# Reading an antibody interface on a JAB domain protein

The target is a JAB domain-containing protein from Gammaproteobacteria, or possibly one domain of it. The binding site spans helix, strand and loops, mixing acidic side chains with exposed hydrophobic ones.

Target sequence: MQFFIDLTEKQHDVIWRHLLPEGATQESAAFIFAEFHEDNKTLLLKAQDYFLVEQDGFIAQYDDYIELSDESRISIIKQAHQTNTALIELHSHPFDSPWSAAFSIADMNGFEETVPHMWWRLPGRPYAAIVVSPRGFDSLVWQKDPNSPECLSALRVDKKVLKPTGMTLGGKHVISK

Starting antibody Fv: VH: DVQLQESGPGLVKPSQSLSLTCSVTGYSNTKVKSLNWIRQFPGNKLEWMGYIVSAELIFYNPSLKNRVSITRDTSKNQFFLKLNSVTAEDTARYYCTRVHKRIMYWGQGTLVTVSA VL: DIVMTQSQKFMSTSVGDRVSITCKASQNIGKKLAWYQQKPGQSPKLLIYSATSRYTGVPDRFTGSGSGTDFTLTINNMKSEDLADYFCQQILLVQLTFGAGTKLELK

Co-folded model of the target and the binder:
Amino acid sequence: MQFFIDLTEKQHDVIWRHLLPEGATQESAAFIFAEFHEDNKTLLLKAQDYFLVEQDGFIAQYDDYIELSDESRISIIKQAHQTNTALIELHSHPFDSPWSAAFSIADMNGFEETVPHMWWRLPGRPYAAIVVSPRGFDSLVWQKDPNSPECLSALRVDKKVLKPTGMTLGGKHVISK
Amino acid sequence: DVQLQESGPGLVKPSQSLSLTCSVTGYSNTKVKSLNWIRQFPGNKLEWMGYIVSAELIFYNPSLKNRVSITRDTSKNQFFLKLNSVTAEDTARYYCTRVHKRIMYWGQGTLVTVSA
Amino acid sequence: DIVMTQSQKFMSTSVGDRVSITCKASQNIGKKLAWYQQKPGQSPKLLIYSATSRYTGVPDRFTGSGSGTDFTLTINNMKSEDLADYFCQQILLVQLTFGAGTKLELK
């Protein structure tokens, strides 16, 4: 199955500038509200709206860690309900390294709690995550099972096709049961 | 408040398989779903062996060349490590560890000696 | 993978001293670094996470500094109970790597 996220150039510019402003030293976050379309071979998440998390939307915001306030989390879930959209979470790794465009072990641990919760609150909808750095991005999609993410195939920004690094899942061994 | 306890045989013969269990206790309402295995050799060098996220998503250290497998039994809140074709160079203290909110929690470790 | 280097394997020190232990990452890891203390027969004990944050219960005399590739653990007013091995660890990647350790010894 192939997974795509579609953005307009304006959406991409606004979101990426928020996540990686010039001189950024702290992680930032945003959310995309996407309509979703699935057939036998593809899942498409098409951005309809976005929410840029401001400083007061966090209870913790550090160089290497963020945690949203309950108010922000509730508001985001309510909007996804009201608009019948799937959520795409985004956060940044604001340092220049070949490895910065990959989810950390702390990010993967956070998904252990977050993704099943989102599936419970927004049933029947895929969930996706994007991590952005100066060197590119990586992305995971939960379409079938809240415990088994797959790599995004591409981020499409109007006519441009942007590939994730694939670094997060590149070293794993998947055991089929 | 999560407690991690490794267990298994302390002595394994060369060419056989090493099998360890990590038992997880003491957490409140959230079952632990993910876990690392890390070993420490004589001389104190630490080596990450793998990280299980789910039955379908497991990350392994490439240097172990598919000798390692990690599984879990969610009904028993246990995780398992199997290392095949062991040699004396696999003699180490084996730890299970868990990451939560940027912090890694370690078990006490269990010593496994590989000797003829 | 990311190689973590602690260039000093041993450091001789005295009670009351200020001790600085260094760790170098082969690539920029931001602040995704932890420091551990390990005494003989014990598992590693977390001292510092996120390069600079003290873990609960760790005395004020332990401080972490640095970001990017160069990191330092400093022990101010060294005490005899601080005689141990000290390891750095990167937590940027799921594939974790560790420094080889620095052992503090009395002069």
């Amino acid at each position: 199955m192939q997974f795509f996220i579609d953005l307009t150039e304006k959406q991409h510019d606004v979101i990426w500038r928020h996540l990686l402003p010039e001189g950024a030293t702290q992680e930032s976050a945003a959310f995309i509200f996407a309509e979703f379309h699935e057939d036998n071979k593809t899942l498409l998440l098409k951005a309809q709206d976005y929410f840029l998390v401001e400083q007061d939307g966090f209870i913790a915001q550090y160089d290497d860690y963020i945690e949203l306030s309950d108010e922000s989390r509730i508001s985001i879930i309510k909007q996804a309900h009201q608009t019948n959209t799937a959520l795409i979470e985004l956060h940044s790794h604001p340092f220049d390294s070949p490895w910065s465009a990959a989810f950390s072990i702390a990010d993967m641990n956070g998904f252990e709690e977050t993704v099943p919760h989102m599936w419970w609150r927004l049933p029947g909808r895929p969930y996706a995550a994007i991590v952005v750095s100066p060197r590119g991005f990586d992305s995971l999609v939960w379409q079938k099972d809240p415990n088994s993410p797959e790599c995004l195939s591409a981020l499409r920004v109007d006519k441009k096709v942007l590939k994730p690094t694939g670094m997060t899942l590149g070293g794993k061994h998947v055991i089929s049961k | 408040d999560v407690q991690l306890q490794e267990s298994g045989p302390g002595l394994v013969k060369p060419s056989q398989s090493l099998s360890l269990t990590c038992s997880v206790t003491g957490y409140s309402n959230t079952k632990v779903k993910s876990l690392n295995w890390i070993r420490q050799f004589p001389g104190n060098k630490l080596e990450w062996m793998g990280y299980i996220v789910s039955a379908e998503l497991i990350f392994y250290n490439p240097s172990l060349k598919n000798r390692v497998s990690i599984t879990r039994d969610t009904s028993k809140n246990q995780f398992f490590l199997k290392l095949n074709s062991v040699t004396a160079e696999d003699t180490a203290r084996y730890y299970c560890t868990r990451v939560h909110k940027r912090i890694m929690y370690w078990g006490q470790g269990t010593l496994v000696t590989v000797s003829a | 993978d990311i190689v973590m280097t602690q260039s000093q394997k041993f450091m001789s020190t005295s009670v009351g001293d200020r001790v600085s232990i260094t760790c170098k990452a082969s690539q920029n890891i931001g602040k995704k670094l932890a420091w551990y203390q390990q005494k003989p027969g014990q598992s590693p004990k977390l001292l510092i996470y996120s390069a600079t944050s003290r873990y609960t219960g760790v005395p004020d005399r332990f401080t972490g500094s640095g970001s990017g590739t160069d990191f330092t653990l400093t022990i101010n007013n060294m005490k005899s109970e601080d005689l141990a091995d000290y390891f750095c660890q990167q937590i940027l990647l799921v594939q974790l790597t560790f420094g080889a350790g620095t052992k503090l010894e009395l002069k």

Every structure here is computed, and every binding outcome is inferred from those models rather than measured. Binder residues carry H: or L: for the heavy or light chain, and target residues have no prefix. Numbering runs sequentially along each chain, without an antibody scheme. Each step is compared with the current lead, initially the starting design.

## Step 1: H:Leu57 to Phe, L:Lys31 to Glu

Is this pair favourable or unfavourable for binding?

Result: Strongly unfavourable, by prediction.

H:Leu57 rests against Pro149, Leu169 and Lys172, while L:Lys31 forms a salt bridge with Asp63. The variant cannot be placed reliably, so its contacts are unknown. Glutamate may repel Asp63, and phenylalanine may crowd its neighbours.

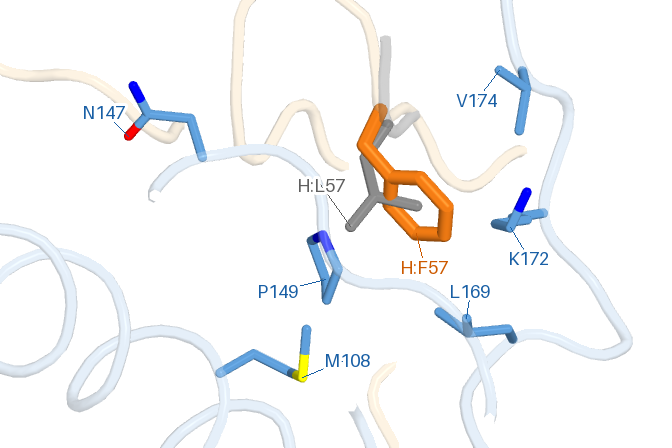
H:Leu57 to Phe, overlaid on the earlier pose near Pro149, Leu169 and Lys172, with the old side chain gray, the new orange and the target blue. Only one of the repeated predictions is pictured each time, with dashes for its possible hydrogen bonds; only those that persist from model to model count as bonds in the text.

## Step 2: H:Lys33 to Gln

Does this swap improve on the current lead?

Result: No, its predicted binding is on par, and the lead stays.

Both residues lie against Glu112 and hydrogen-bond to it through their backbone, which may explain the tolerance. A new salt bridge from H:Arg98 to Glu112 brings no net gain.

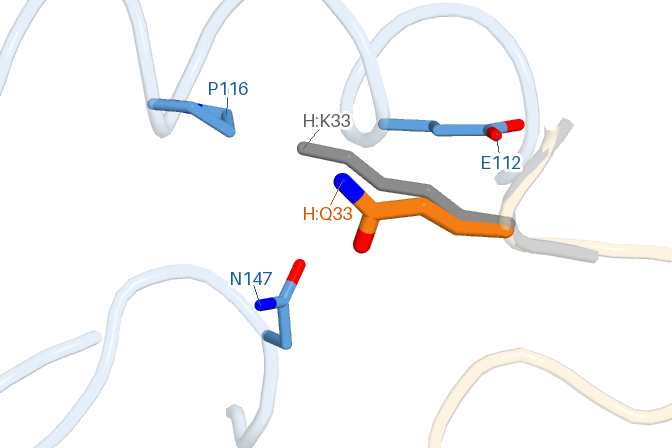
H:Lys33 to Gln beside Glu112, Pro116 and Asn147.

## Step 3: H:Tyr51 to His, H:Arg102 to Met

How would you describe the impact of these swaps on binding?

Result: Most likely very negative, according to the models.

H:Tyr51 contacts Ile105, and H:Arg102 lies against Tyr62 and Tyr65 while pairing with Asp64. No dependable binding geometry emerges for the variant. Methionine cannot keep the salt bridge, but either swap could be responsible.

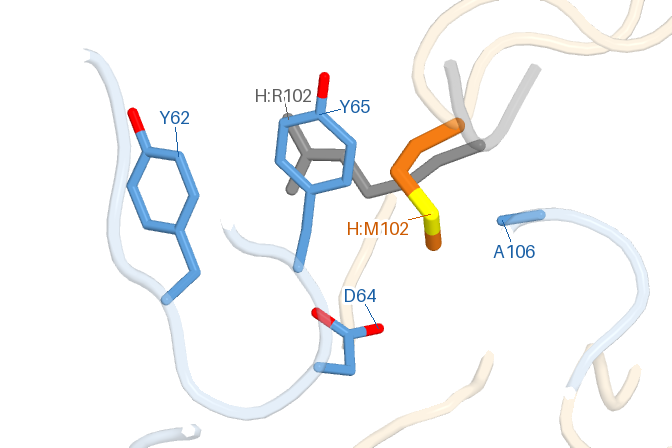
H:Arg102 to Met among Tyr62, Asp64 and Tyr65.

## Step 4: H:Ser34 to Lys, H:Glu56 to Arg

Could these two swaps boost binding?

Result: No, they are expected to reduce it sharply.

H:Ser34 hydrogen-bonds to Glu112, and H:Glu56 bonds to Ser148 close to Asp145. Positive charges seem to suit those acids, yet the variant's placement is uncertain. Perhaps the longer side chains do not fit.

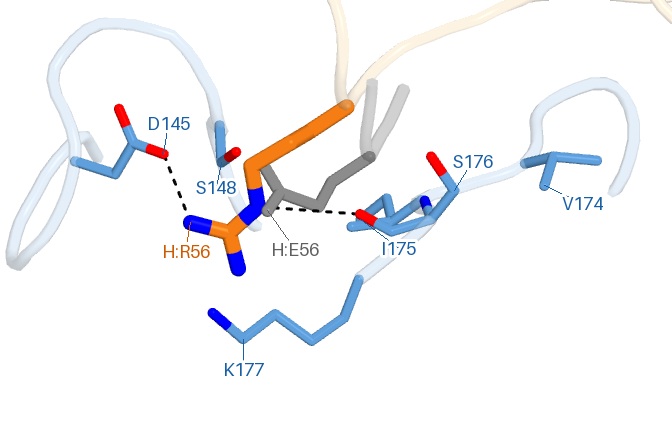
H:Glu56 to Arg near Asp145, Ser148 and Lys177.

## Step 5: H:Tyr51 to Leu, L:Ser50 to Ala

True or false: this variant would outperform the current lead?

Result: False, it is predicted to underperform.

Leucine still reaches Ile105, but alanine lacks the hydroxyl that bonds L:Ser50 to Asp64. H:Leu57 also loses contact with Leu169. The missing ring and the missing hydrogen bond are both plausible costs.

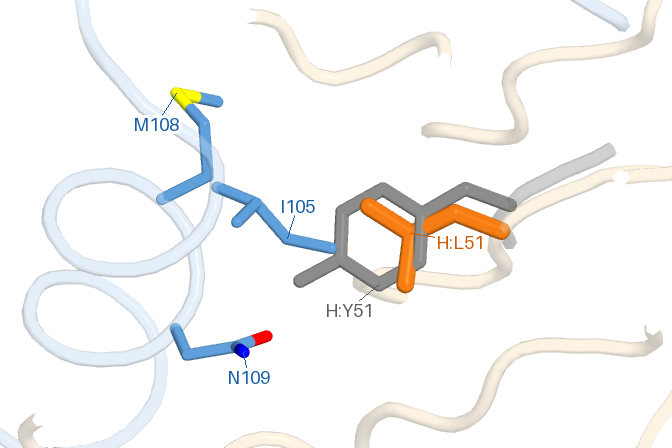
H:Tyr51 to Leu beside Ile105, Met108 and Asn109.

## Step 6: H:Tyr60 to Arg, H:Lys101 to Ile

If the current lead acquires these swaps, which way does binding move?

Result: Downward, the models suggest.

H:Tyr60 leans on His173, whereas arginine only grazes Val174 and Ser176. In CDR-H3, isoleucine keeps the lysine's contact with Tyr65 but forfeits its salt bridge to Glu67. Either loss could matter.

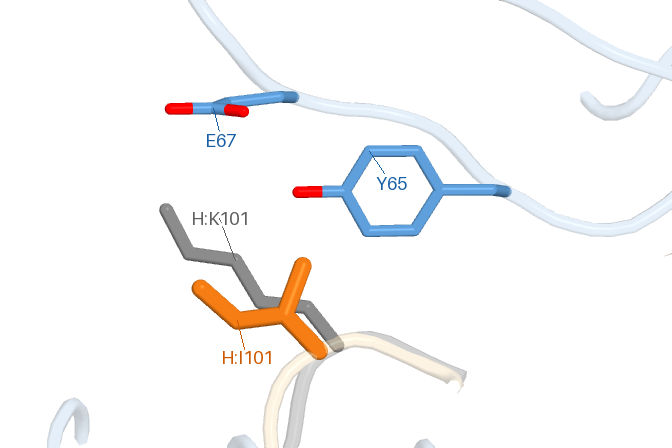
H:Lys101 to Ile beside Tyr65 and Glu67.

## Step 7: H:Lys31 to Ile, H:Ser34 to Asp

Are these CDR-H1 swaps favourable or unfavourable?

Result: Unfavourable for predicted binding.

H:Lys31 only brushes Glu112, and isoleucine finds no lasting partner. Aspartate trades the serine's hydrogen bonds to Glu112 for one to Asn109. It also sits against Glu112, where two negative charges may repel.

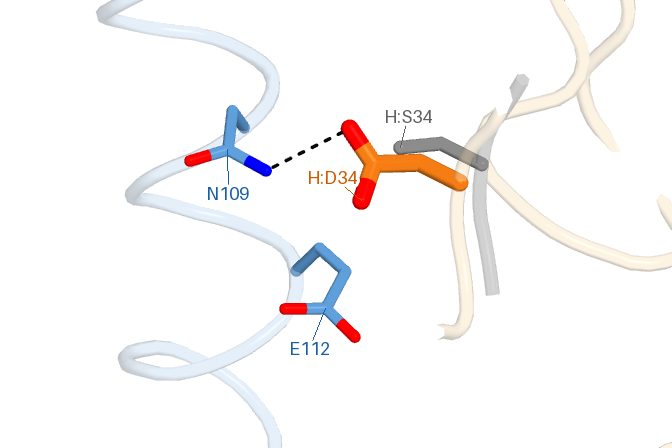
H:Ser34 to Asp near Asn109 and Glu112.

## Step 8: H:Tyr60 to Lys, L:Gln27 to Thr

Is this variant an improvement over the current lead?

Result: Yes, a predicted improvement, and both swaps carry forward.

Where tyrosine rests on His173, H:Lys60 makes a backbone-to-backbone hydrogen bond with it and contacts Ile175. L:Thr27 stays against Trp99, giving up the glutamine's hydrogen bond there and its Pro98 contact. L:Val94 also reaches Ile105. The binder may be seated better, though neither swap can be credited alone.

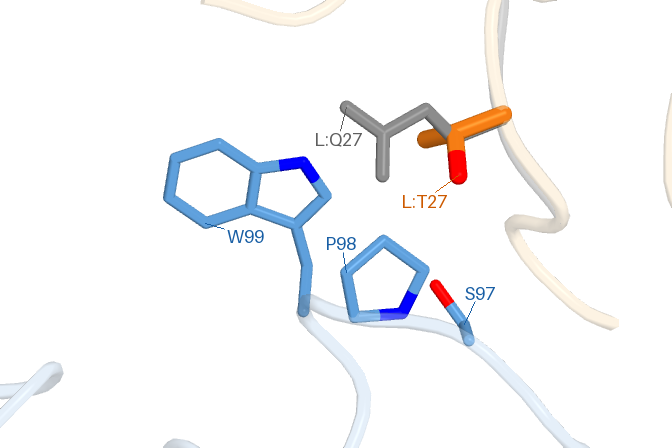
L:Gln27 to Thr beside Ser97, Pro98 and Trp99.

## Step 9: H:Glu56 to Asp

What impact does shortening this CDR-H2 acid have?

Result: Most likely negligible in the models, so the lead stays.

Glutamate bonds to Ser148 and, backbone to backbone, to Lys177, but lies near the like charge of Asp145. Aspartate merely skims Ser148, which gains a bond from H:Ser54. Lost bonds and eased repulsion may roughly cancel.

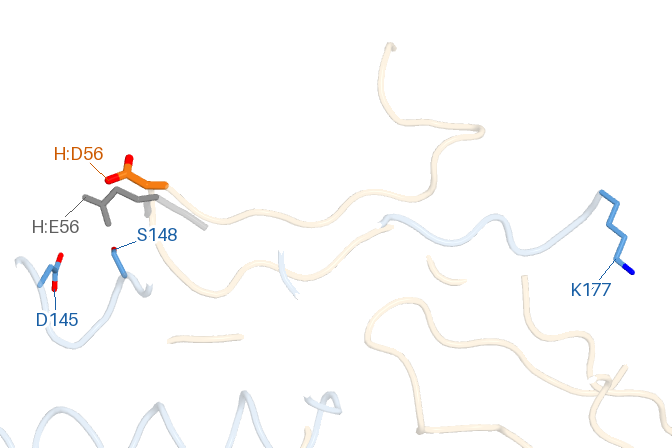
H:Glu56 to Asp near Asp145, Ser148 and Lys177.

## Step 10: H:Val32 to Leu

Could a larger hydrophobic residue here boost binding?

Result: No, computed binding stays level, and the swap is not kept.

Both side chains hardly reach Glu112. At this CDR-H1 position, an extra carbon apparently finds little target surface to cover.

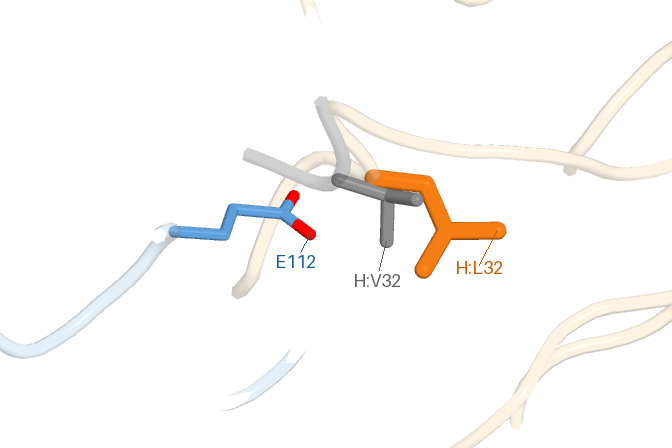
H:Val32 to Leu near Glu112.

## Step 11: H:Tyr51 to His, L:Thr27 to Ile

True or false: this pair would beat the current lead?

Result: False, it is predicted to fall far short.

Histidine retains the Ile105 contact and adds a hydrogen bond to Asn109, while isoleucine, like threonine, meets Trp99. These contacts do not explain the drop. Step 3 shares the histidine, but neither step isolates it.

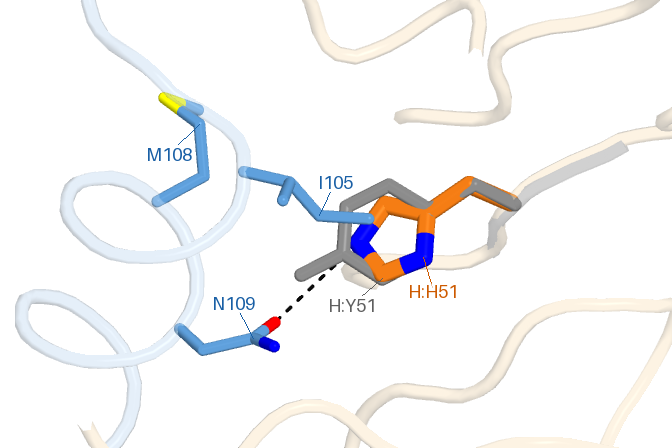
H:Tyr51 to His beside Ile105, Met108 and Asn109.

## Step 12: H:Phe59 to Thr

Suppose the current lead takes this CDR-H2 swap: where does binding go?

Result: Most likely downward, by prediction.

In the lead, phenylalanine lies against Val174. Threonine instead contacts His173 and hydrogen-bonds to it. That polar link seems a poor replacement for a large ring covering nonpolar surface.

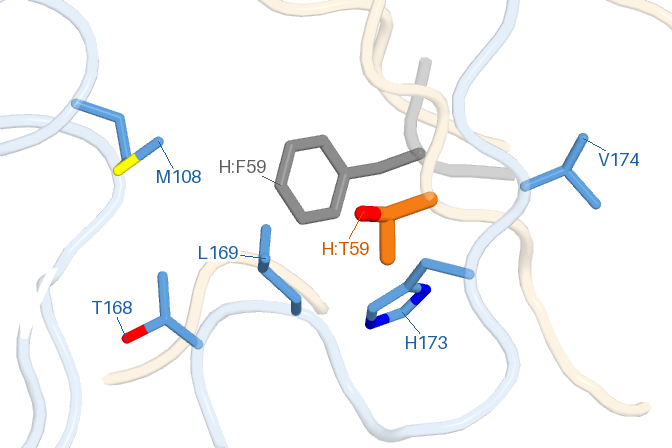
H:Phe59 to Thr among Leu169, His173 and Val174.

## Step 13: H:Tyr51 to Arg

Is arginine at this CDR-H2 position favourable or unfavourable?

Result: Unfavourable for modelled binding.

Arginine preserves the Ile105 contact and gains a salt bridge to Glu112. However, H:Lys33 leaves Glu112 for Asn147, and H:Lys101 comes off Tyr65. The new pairing may cost more among its neighbours than it earns.

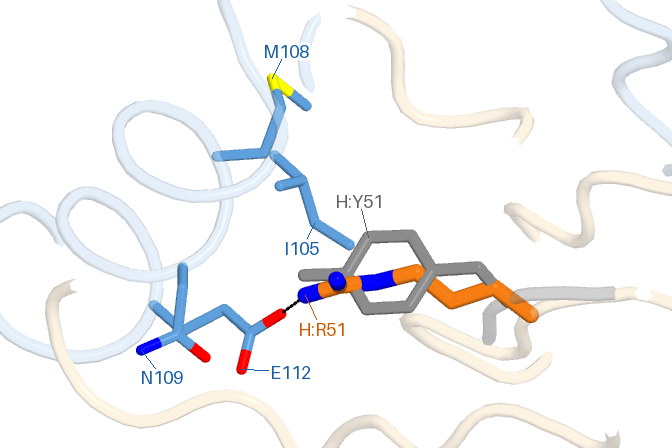
H:Tyr51 to Arg near Ile105, Met108 and Glu112.

## Step 14: H:Tyr51 to Ile

Does isoleucine here improve on the current lead?

Result: No, predicted binding is far worse.

Isoleucine still touches Ile105, although L:Val94 no longer does. That seems too little to explain so large a fall. Since variants with His, Leu, Arg and Ile all lose, tyrosine's broad ring probably provides a fit that contact alone does not capture.

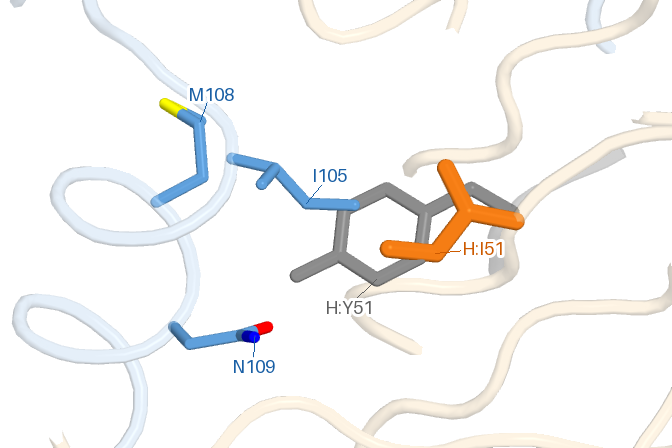
H:Tyr51 to Ile beside Ile105, Met108 and Asn109.

## Step 15: H:Glu56 to Lys, L:Gly30 to Arg

How would you describe the impact of these two positive charges?

Result: Strongly negative for expected binding.

Lysine keeps the bond to Ser148 but loses the backbone bond to Lys177. Arginine settles against Phe95, which glycine scarcely reaches, while nearby L:Asn28 loses its hydrogen bonds to Asp96 and Ser97. Replacing flexible glycine may distort CDR-L1, though the lysine could also contribute.

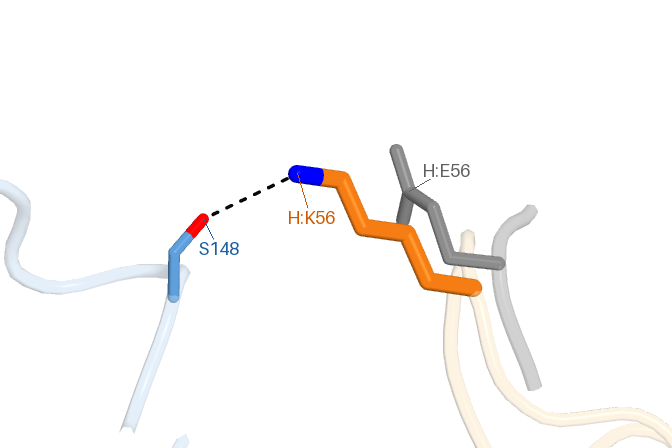
H:Glu56 to Lys near Ser148, with the old binder overlaid on the new pose.

## Step 16: L:Lys32 to Phe

Could this CDR-L1 swap boost binding?

Result: Yes, it is predicted to, and the variant becomes the current lead.

Lysine forms a salt bridge with Glu27, bonds to the backbone of Asp64, and lies against Asp64, His93 and Phe95. Phenylalanine gives up both polar links and rests on Asp64 and Phe95. This lone swap earns the credit, perhaps because a ring suits the aromatic neighbours and avoids the cost of stripping water from a charge.

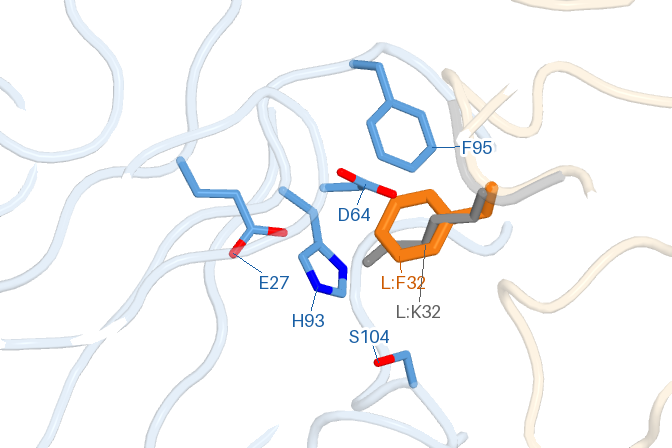
L:Lys32 to Phe among Glu27, Asp64, His93 and Phe95.

## Step 17: L:Ile91 to Met, L:Leu93 to Ser

True or false: this CDR-L3 variant would outperform the current lead?

Result: True, according to the prediction, and both swaps are kept.

Isoleucine contacts Ile105, whereas methionine only brushes it and Ser104. Serine, like leucine, lies against Trp99. Elsewhere, H:Glu56 loses its bond to Ser148 and H:Val99 leaves Ala106. The contacts do not account for the gain or show which swap supplies it.

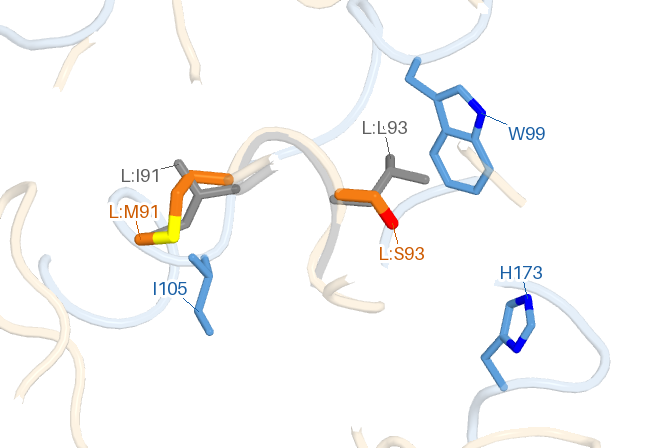
L:Ile91 to Met and L:Leu93 to Ser near Trp99, Ile105 and His173.

## What this target asks of a binder

The best design comes from step 17 and is predicted to bind far better than the start, with a confidently modelled interface. It carries H:Tyr60 to Lys, L:Gln27 to Thr, L:Lys32 to Phe, L:Ile91 to Met and L:Leu93 to Ser.

Final sequence: VH: DVQLQESGPGLVKPSQSLSLTCSVTGYSNTKVKSLNWIRQFPGNKLEWMGYIVSAELIFKNPSLKNRVSITRDTSKNQFFLKLNSVTAEDTARYYCTRVHKRIMYWGQGTLVTVSA VL: DIVMTQSQKFMSTSVGDRVSITCKASTNIGKFLAWYQQKPGQSPKLLIYSATSRYTGVPDRFTGSGSGTDFTLTINNMKSEDLADYFCQQMLSVQLTFGAGTKLELK

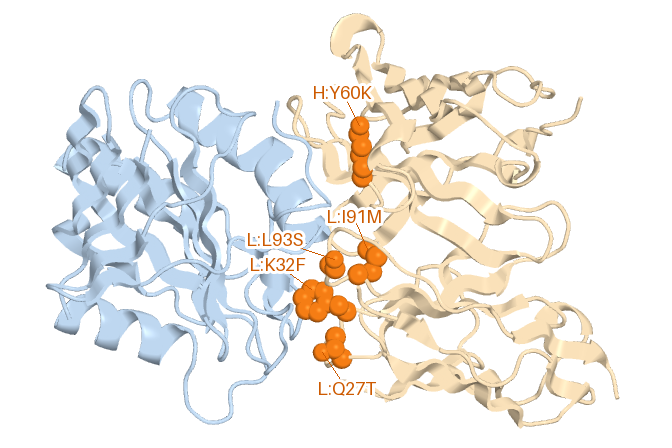
The whole final complex, with the target pale blue, the binder pale orange and side chains that differ from the start as orange spheres.

The predictions favour aromatic rings at three positions, each supported by a single swap. In the final model, H:Tyr51 covers Ile105 and Met108, H:Phe59 meets Thr168, Leu169 and Val174, and L:Phe32 lies beside His93 and Phe95. Aliphatic residues fill in around them: H:Val99, L:Val94 and L:Leu96 on Ile105, L:Ile2 and L:Leu92 on Trp99, and H:Leu57 on Pro149 and Leu169.

They also favour keeping positive partners for the acidic patch: L:Lys31 for Asp63, H:Arg102 for Asp64 and H:Lys101 for Glu67. Small hydroxyl side chains appear to suit H:Ser34, facing Glu112, and L:Ser50, facing Asp64. These preferences are less certain because they rest on paired swaps.

Modest changes look tolerated at H:Val32, H:Lys33 and H:Glu56. The models argue against replacing H:Tyr51 or shrinking H:Phe59 and, more tentatively, against a charge in place of H:Ser34, a positive residue for H:Glu56 or bulk at L:Gly30. On this surface, they favour a well-fitted ring over an extra salt bridge or hydrogen bond at the same position.